The target is a GNAT family acetyltransferase from Lactobacillales, and the sequence used may be just one domain of it. The site pairs a strand, Met4 to Val8, with a helix carrying Met21, Ile22, Glu24, Ala25, Trp28 and Gln31, flanked by loop residues such as Ala9 and Phe34.

Target sequence: MEIMNLAVAKKFRGQKLAQKMIAEALNWSKQVGFRRVEIGTGSTGVAQLYLYQKCGFRMTHIEQDFFVRHYEEAIIENGLVLKDMVRLAQDLV

Starting nanobody: EVQLQASGGGLVQAGGSLRLSCAASRSISSFNVTGWYRQAPGKQRELVASITKYDIALYPDSVKGRFAISRDNAENTVYLQMNSLKPEDTAVYYCNTALTRDNQFWGQGTQVTVSS

Residues are numbered sequentially along each chain, not by an antibody scheme. The nanobody's CDR2 runs alongside the target strand, making backbone hydrogen bonds, while CDR1 and CDR3 reach the helix. Every structure here, and every verdict on whether binding rises, falls or holds, is computed rather than measured. Each variant is compared with the parent sequence, meaning the best design so far.

What do S50K and L58P do in CDR2? The binder's Ser50 grazes target Trp28, and its Leu58 rests on target Met4 and Leu6.

Result: The variant is far less likely to bind, by the model, and has no reliable pose. Proline may disrupt the paired backbone, or the long lysine may crowd the helix.

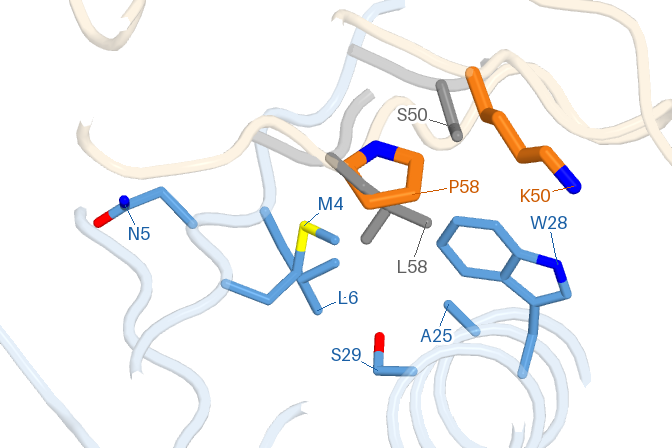
L58P and S50K near target Met4, Leu6 and Trp28, with old side chains gray, new ones orange and target residues blue. Throughout, dashed lines are the polar contacts of just the one model drawn; only those that persist from model to model count as bonds in the text.

How does A57L fare alongside T100S? The binder's Ala57 makes a backbone hydrogen bond with target Ala7, and Thr100 in CDR3 brushes target Trp28.

Result: The pair is predicted to boost binding, and both edits enter the parent sequence. Leu57 keeps the bond and packs against target Ala7 and Ala9, while Ser100 has no lasting contact. Binder Asp55 gains a backbone bond with target Ala9, though the Ile56 contact with target Val8 and the Lys64 salt bridge with target Glu38 disappear. Leucine covering the small alanines is a plausible cause.

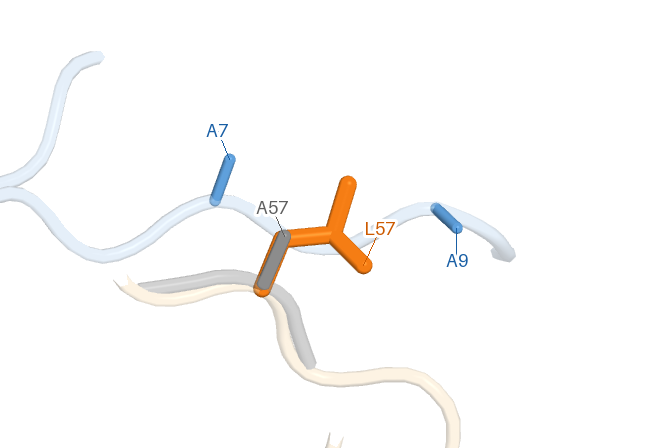
A57L beside target Ala7 and Ala9.

What about N32K in CDR1 with K53R in CDR2? Neither Asn32 nor Lys53 of the binder touches the target consistently.

Result: This is a better predicted binder, and both edits carry forward. Arg53 forms a salt bridge with target Glu24, which Lys32 just reaches. Binder Thr52 and Tyr54 also settle against target Ala25 and Glu24, respectively. Positive charge near the glutamate probably helps, although neither edit is tested alone.

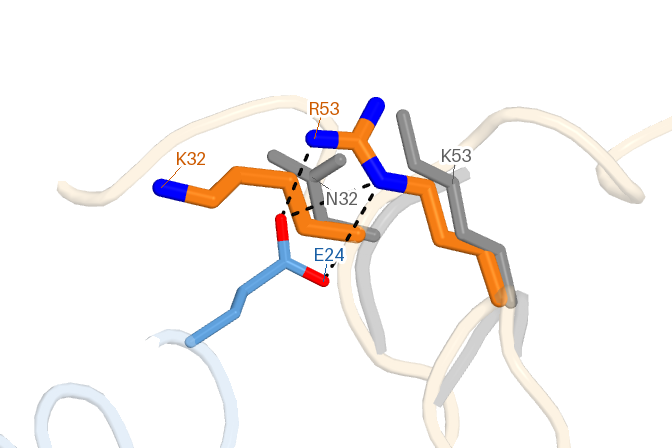
K53R and N32K with target Glu24.

What follows from L58Y and Y59N? Binder Leu58 now lies against target Met4, Leu6 and Ala25, and Tyr59 hydrogen-bonds through its backbone to target Asn5.

Result: The edits are expected to reduce affinity sharply, and no dependable pose emerges. Tyrosine may be too bulky for the space between strand and helix, though Asn59 could contribute.

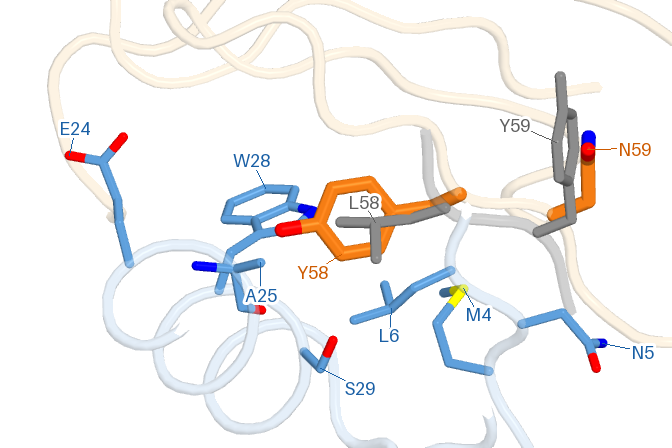
L58Y and Y59N near target Met4, Asn5, Leu6 and Ala25.

How do Y54I and Y59W compare with the parent sequence? The binder's Tyr54 covers target Met21 and Glu24, while Tyr59 pairs with target Asn5.

Result: They make a much poorer predicted binder. Trp59 keeps the backbone bonds and adds packing on target Asn5 and Ala7, but Ile54 reaches only Met21, and binder Thr52 leaves target Ala25. Weaker coverage of the helix may outweigh the extra strand contact.

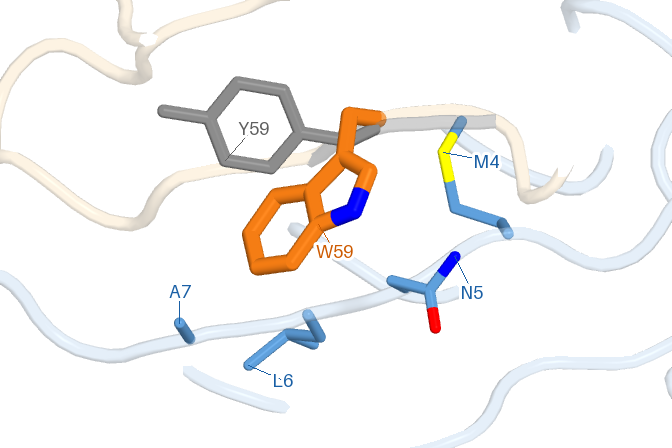
Y59W with target Met4, Asn5, Leu6 and Ala7.

What happens when D55R accompanies L58Y? Binder Asp55 shares a backbone bond with target Ala9, and Leu58 sits on target Met4, Leu6 and Ala25.

Result: By the model, binding is far less likely, with no trustworthy pose. Crowding by Tyr58 is again a suspect, and Arg55 may also be unwelcome near the target's positive Lys10.

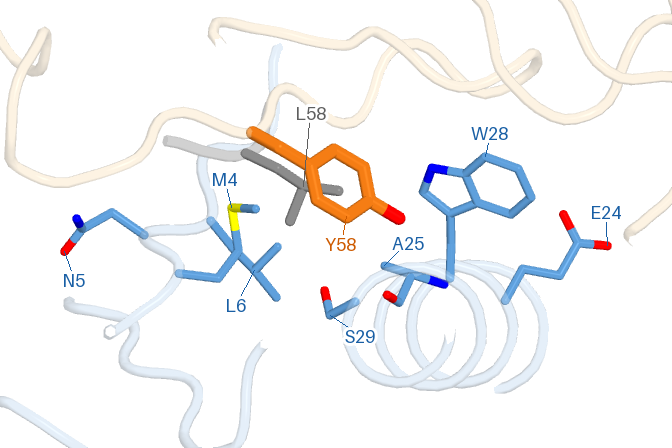
L58Y among target Met4, Leu6, Ala25 and Trp28.

What is the effect of Y59F with R101L? The binder's Tyr59 bonds to target Asn5, and Arg101 in CDR3 leans on target Gln31.

Result: Predicted binding is about unchanged, so the parent sequence stays. Phe59 preserves the backbone bonds, and Leu101 touches target Trp28 as well as Gln31. The tyrosine hydroxyl seems dispensable, unless the two edits offset each other.

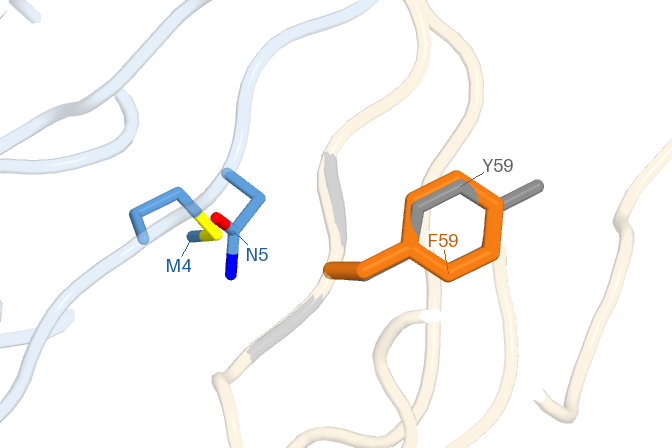
Y59F next to target Met4 and Asn5.

Where do V33I and L57P lead? Binder Val33 in CDR1 contacts target Trp28, and Leu57 both bonds to and packs against target Ala7.

Result: The combination is predicted to diminish binding. Both new residues keep those contacts, but binder Asp55 loses its bond with target Ala9. Binder Ile56 slips from target Ile22 and Ala25 toward Val8, and Tyr59 picks up Ala7. Proline's rigid ring may distort the neighboring CDR2 backbone.

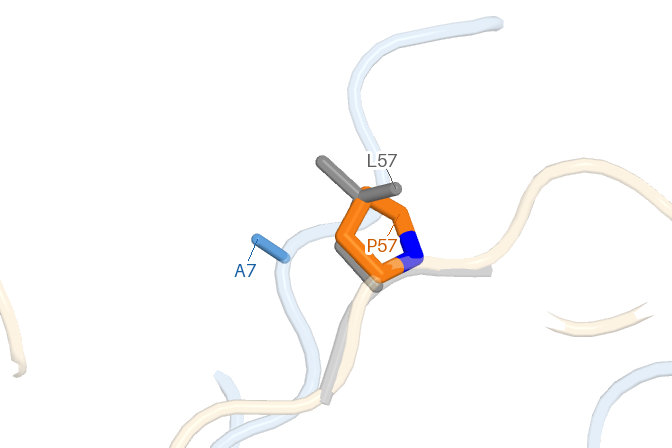
L57P opposite target Ala7.

How does L58Y behave when paired with Y59F? Binder Leu58 contacts target Met4, Leu6 and Ala25, beside the backbone bonds from Tyr59 to target Asn5.

Result: Expected affinity drops steeply, and the model cannot place the nanobody with confidence. Since Phe59 is tolerated alongside R101L, the tyrosine at 58 is the likelier cause.

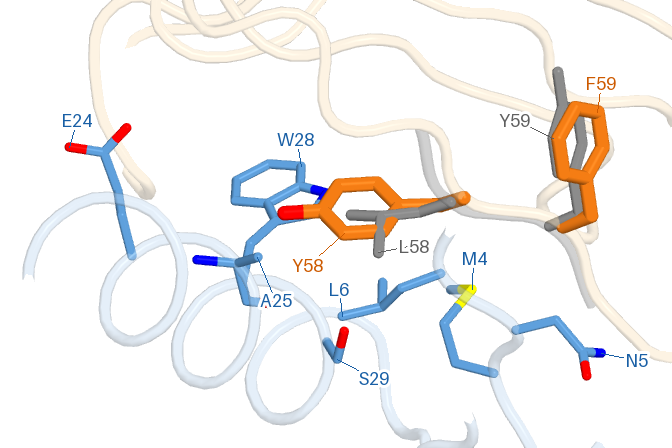
L58Y and Y59F near target Met4, Asn5, Leu6 and Trp28.

What comes of I56Y and A98R? The binder's Ile56 nestles among target Leu6, Phe12, Met21, Ile22 and Ala25, while Ala98 in CDR3 meets target Trp28.

Result: The variant is a far poorer predicted binder, and its pose shifts. Tyr56 gains target Val8 but loses Phe12 and Ala25. Arg98 still meets Trp28, while binder Leu47 separates from target Phe34. Either enlarged side chain could be pushing the nanobody out of position.

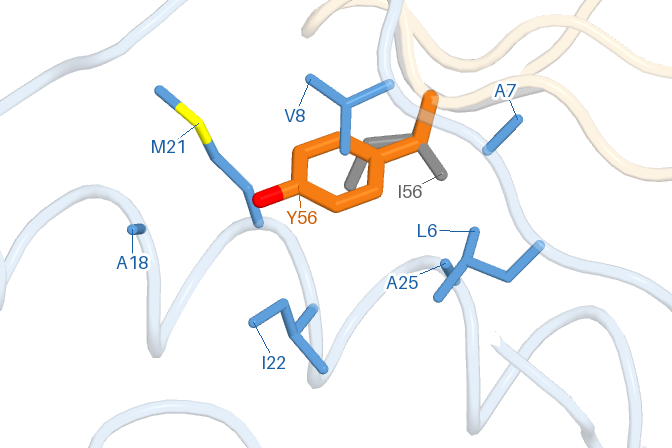
I56Y among target Leu6, Val8, Met21, Ile22 and Ala25.

What do T52Y and D55V change? Binder Thr52 rests on target Ala25, and Asp55 has its backbone bond with target Ala9.

Result: These edits are expected to reduce affinity. Tyr52 spreads over target Glu24, Ala25 and Trp28, and Val55 keeps the bond while adding target Phe12 and Met21. However, binder Tyr54 loses Met21 and Glu24, and Leu58 loses Ala25. The new contacts appear to displace more useful ones.

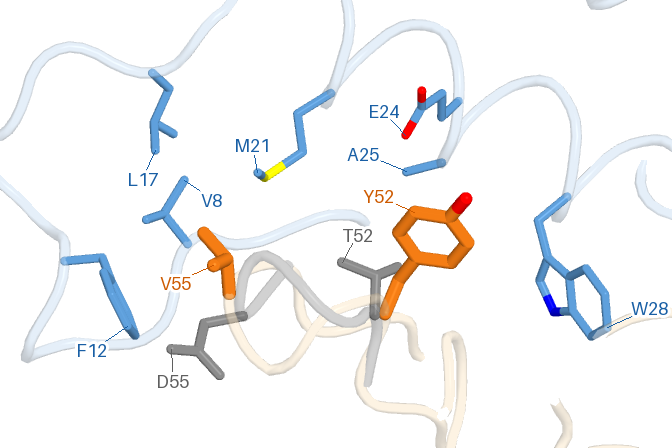
D55V and T52Y with target Phe12, Met21, Glu24, Ala25 and Trp28.

How does the design respond to T52R and L57D? The binder's Thr52 touches target Ala25, while Leu57 covers and bonds to target Ala7.

Result: It becomes much less likely to bind, by the model. Arg52 stays on Ala25, and Asp57 keeps the bond without the packing. Binder Leu47 and Ser50 gain target Trp28, and Tyr54 trades target Glu24 for Phe12, but Ile56 leaves Ala25 and the Arg53 salt bridge breaks. Aspartate probably suits the nonpolar alanine poorly, and Arg52 may unsettle its neighbors.

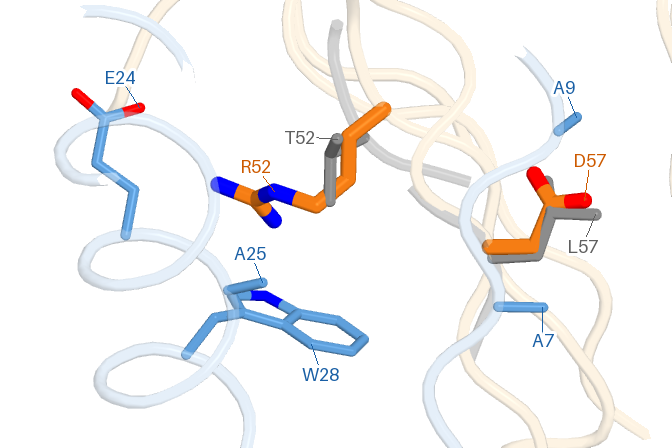
L57D and T52R with target Ala7, Ala9, Glu24 and Ala25.

What about the adjacent edits L57Q and L58M? Binder Leu57 lies over target Ala7, and Leu58 over target Met4, Leu6 and Ala25.

Result: Expected affinity holds roughly level, and neither edit is kept. Gln57 retains the bond and packing at Ala7, and Met58 keeps leucine's partners while adding target Trp28. Binder Ile56 gains target Val8, but Asp55 loses its bond with target Ala9. Methionine's flexibility probably lets it fit leucine's space.

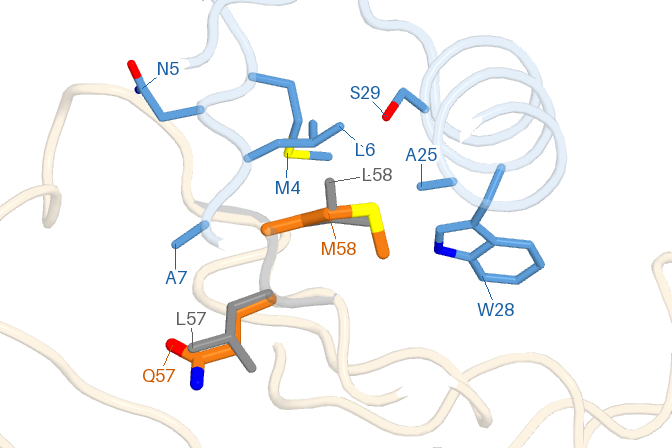
L58M and L57Q with target Met4, Leu6, Ala7, Ala25 and Trp28.

And what about L57I with L58F? These replace the same binder leucines, one on target Ala7 and the other on Met4, Leu6 and Ala25.

Result: They are predicted to diminish binding greatly. Ile57 keeps its hold on Ala7, but Phe58 exchanges Ala25 for target Trp28. Binder Thr52 also leaves Ala25, despite gains for Asp55 on target Lys10 and Tyr59 on target Asn5. As with tyrosine, a rigid ring at 58 seems to fit badly.

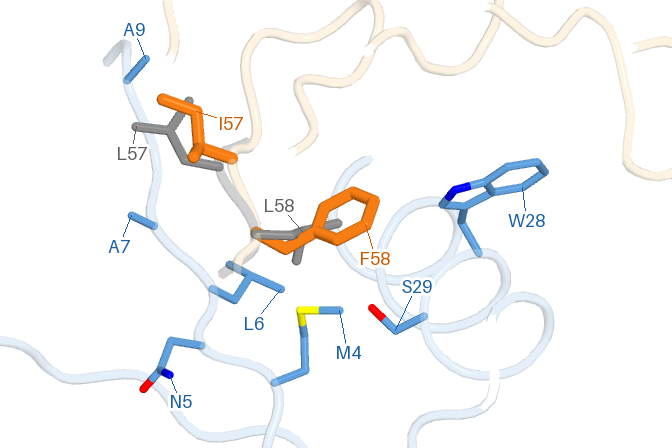
L58F and L57I with target Met4, Leu6, Ala7 and Trp28.

What do Y54V and R101E do along the helix? Binder Tyr54 spans target Met21 and Glu24, and Arg101 contacts target Gln31.

Result: The model rates this variant far less likely to bind. Val54 touches only Met21, and Glu101 scarcely reaches Gln31. Binder Leu47, Thr52 and Ala98 lose target Phe34, Ala25 and Trp28, respectively. A short side chain at 54 and a negative charge at 101 could each loosen the fit.

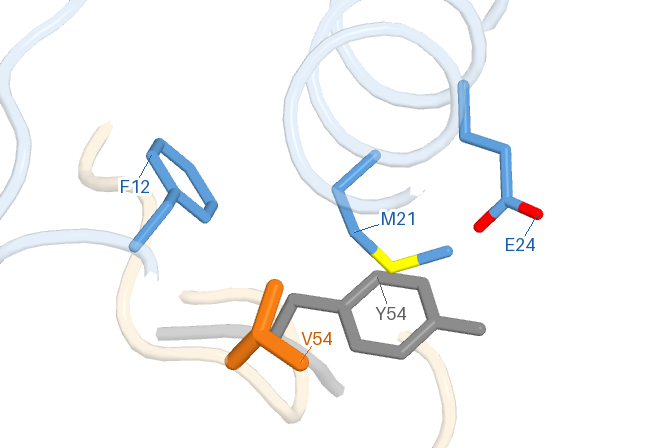
Y54V near target Phe12, Met21 and Glu24.

How do D55M and Y59M work together? The binder's Asp55 and Tyr59 make backbone bonds with target Ala9 and Asn5, respectively.

Result: Predicted binding falls a long way. Those bonds vanish, as does the one from binder Leu57 to target Ala7. Met55 lands on target Val8, and Met59 only skims target Glu2, Ile3 and Met4. Binder Leu58 gains target Trp28, but Thr52 and Ile56 lose helix contacts. The strand pairing seems to come apart, though the contacts don't show why methionine would cause this.

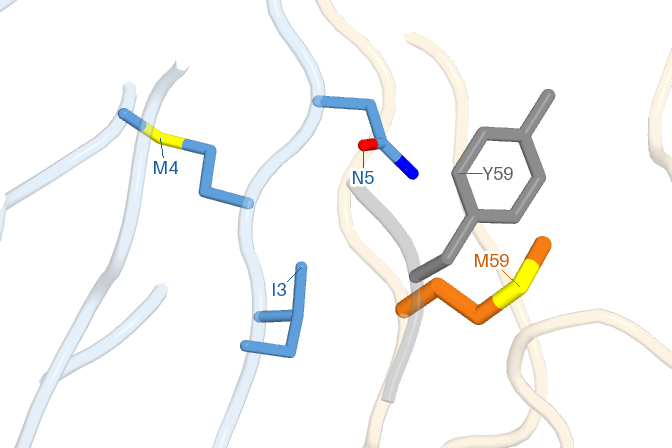
Y59M near target Ile3, Met4 and Asn5.

What happens with Y59L and R101I? Binder Tyr59 pairs with target Asn5, while Arg101 lies against target Gln31.

Result: The pair is expected to enhance affinity, and both edits join the parent sequence. Leu59 maintains the backbone bonds, and Ile101 packs against target Trp28 and Gln31. Binder Ser62 gains a hydrogen bond to target Glu2, while Thr52 leaves target Ala25. Nonpolar contact with the tryptophan may help, but Leu101 makes it too with no net gain, so the contacts explain this only partly.

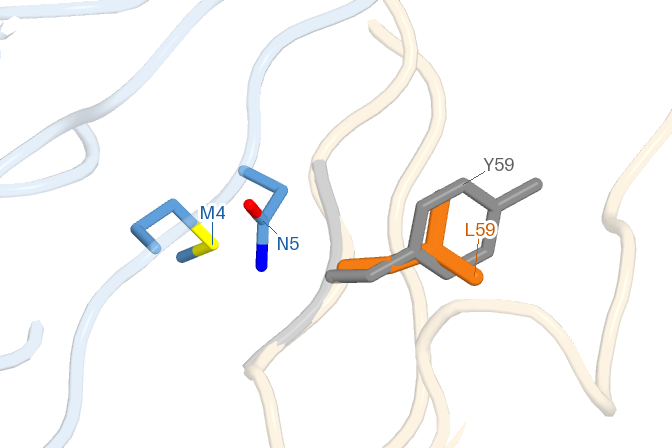
Y59L beside target Met4 and Asn5.

How do Y54K and L58Y affect this parent sequence? Binder Tyr54 rests on target Met21 and Glu24, and Leu58 on target Met4, Leu6 and Ala25.

Result: This is a much poorer predicted binder, with a different pose. Lys54 just brushes target Glu2, and Tyr58 sits on target Gly33. Replacing both residues probably removes the fit that holds CDR2 between strand and helix.

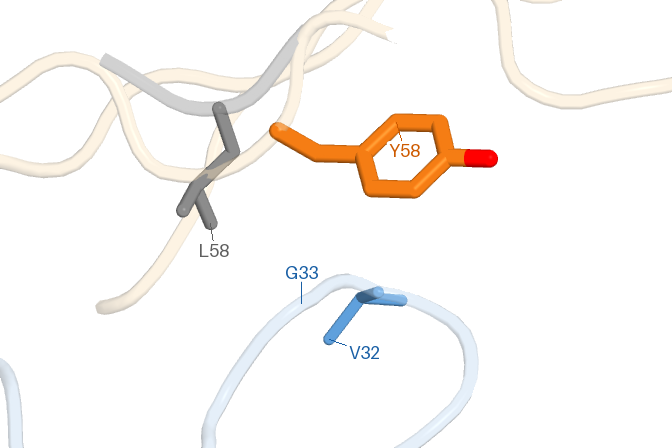
L58Y with target Val32 and Gly33, the parent binder superimposed on the variant.

The best design overall carries N32K, K53R, A57L, Y59L, T100S and R101I. It is a far better predicted binder than the starting nanobody, and its interface is modelled with confidence.

Final sequence: EVQLQASGGGLVQAGGSLRLSCAASRSISSFKVTGWYRQAPGKQRELVASITRYDILLLPDSVKGRFAISRDNAENTVYLQMNSLKPEDTAVYYCNTALSIDNQFWGQGTQVTVSS

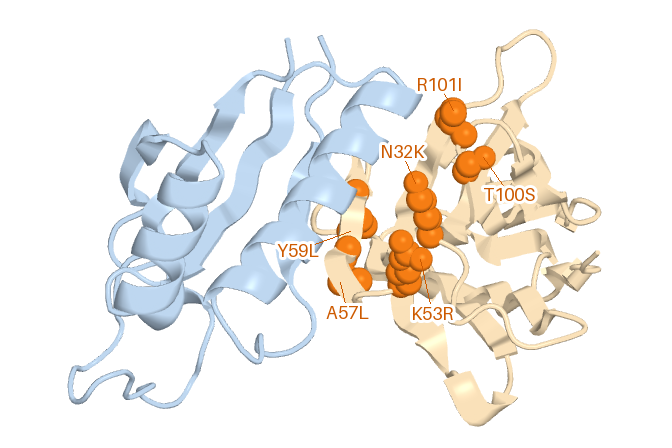
The final complex, with the target pale blue, the binder pale orange and side chains that differ from the start as orange spheres.

For this target, the predictions favor a binder whose backbone pairs with the strand: Asp55 with target Ala9, Leu57 with Ala7, Leu59 with Asn5 and Asp61 with Ile3. Between strand and helix, they favor aliphatic side chains, with Ile56 against target Leu6, Met21, Ile22 and Ala25, and leucine or methionine at 58 against Met4, Leu6 and Ala25. Leucine also suits positions 57 and 59, where glutamine and phenylalanine, respectively, appear tolerable.

Around that core, the preferred binder has Arg53 for target Glu24, Tyr54 across Met21 and Glu24, and Asp55 in a salt bridge with Lys10. Its nonpolar Val33, Ala98 and Ile101 meet target Trp28, while Leu47 and Pro60 cover target Phe34.

The predictions disfavor aromatic rings at 56 and especially 58, proline at 57 or 58, bulk at 52, acidic residues at 57 or 101, and replacing Tyr54 or Asp55. Because every variant changes two residues, these preferences are inferences, firmest where a pattern repeats.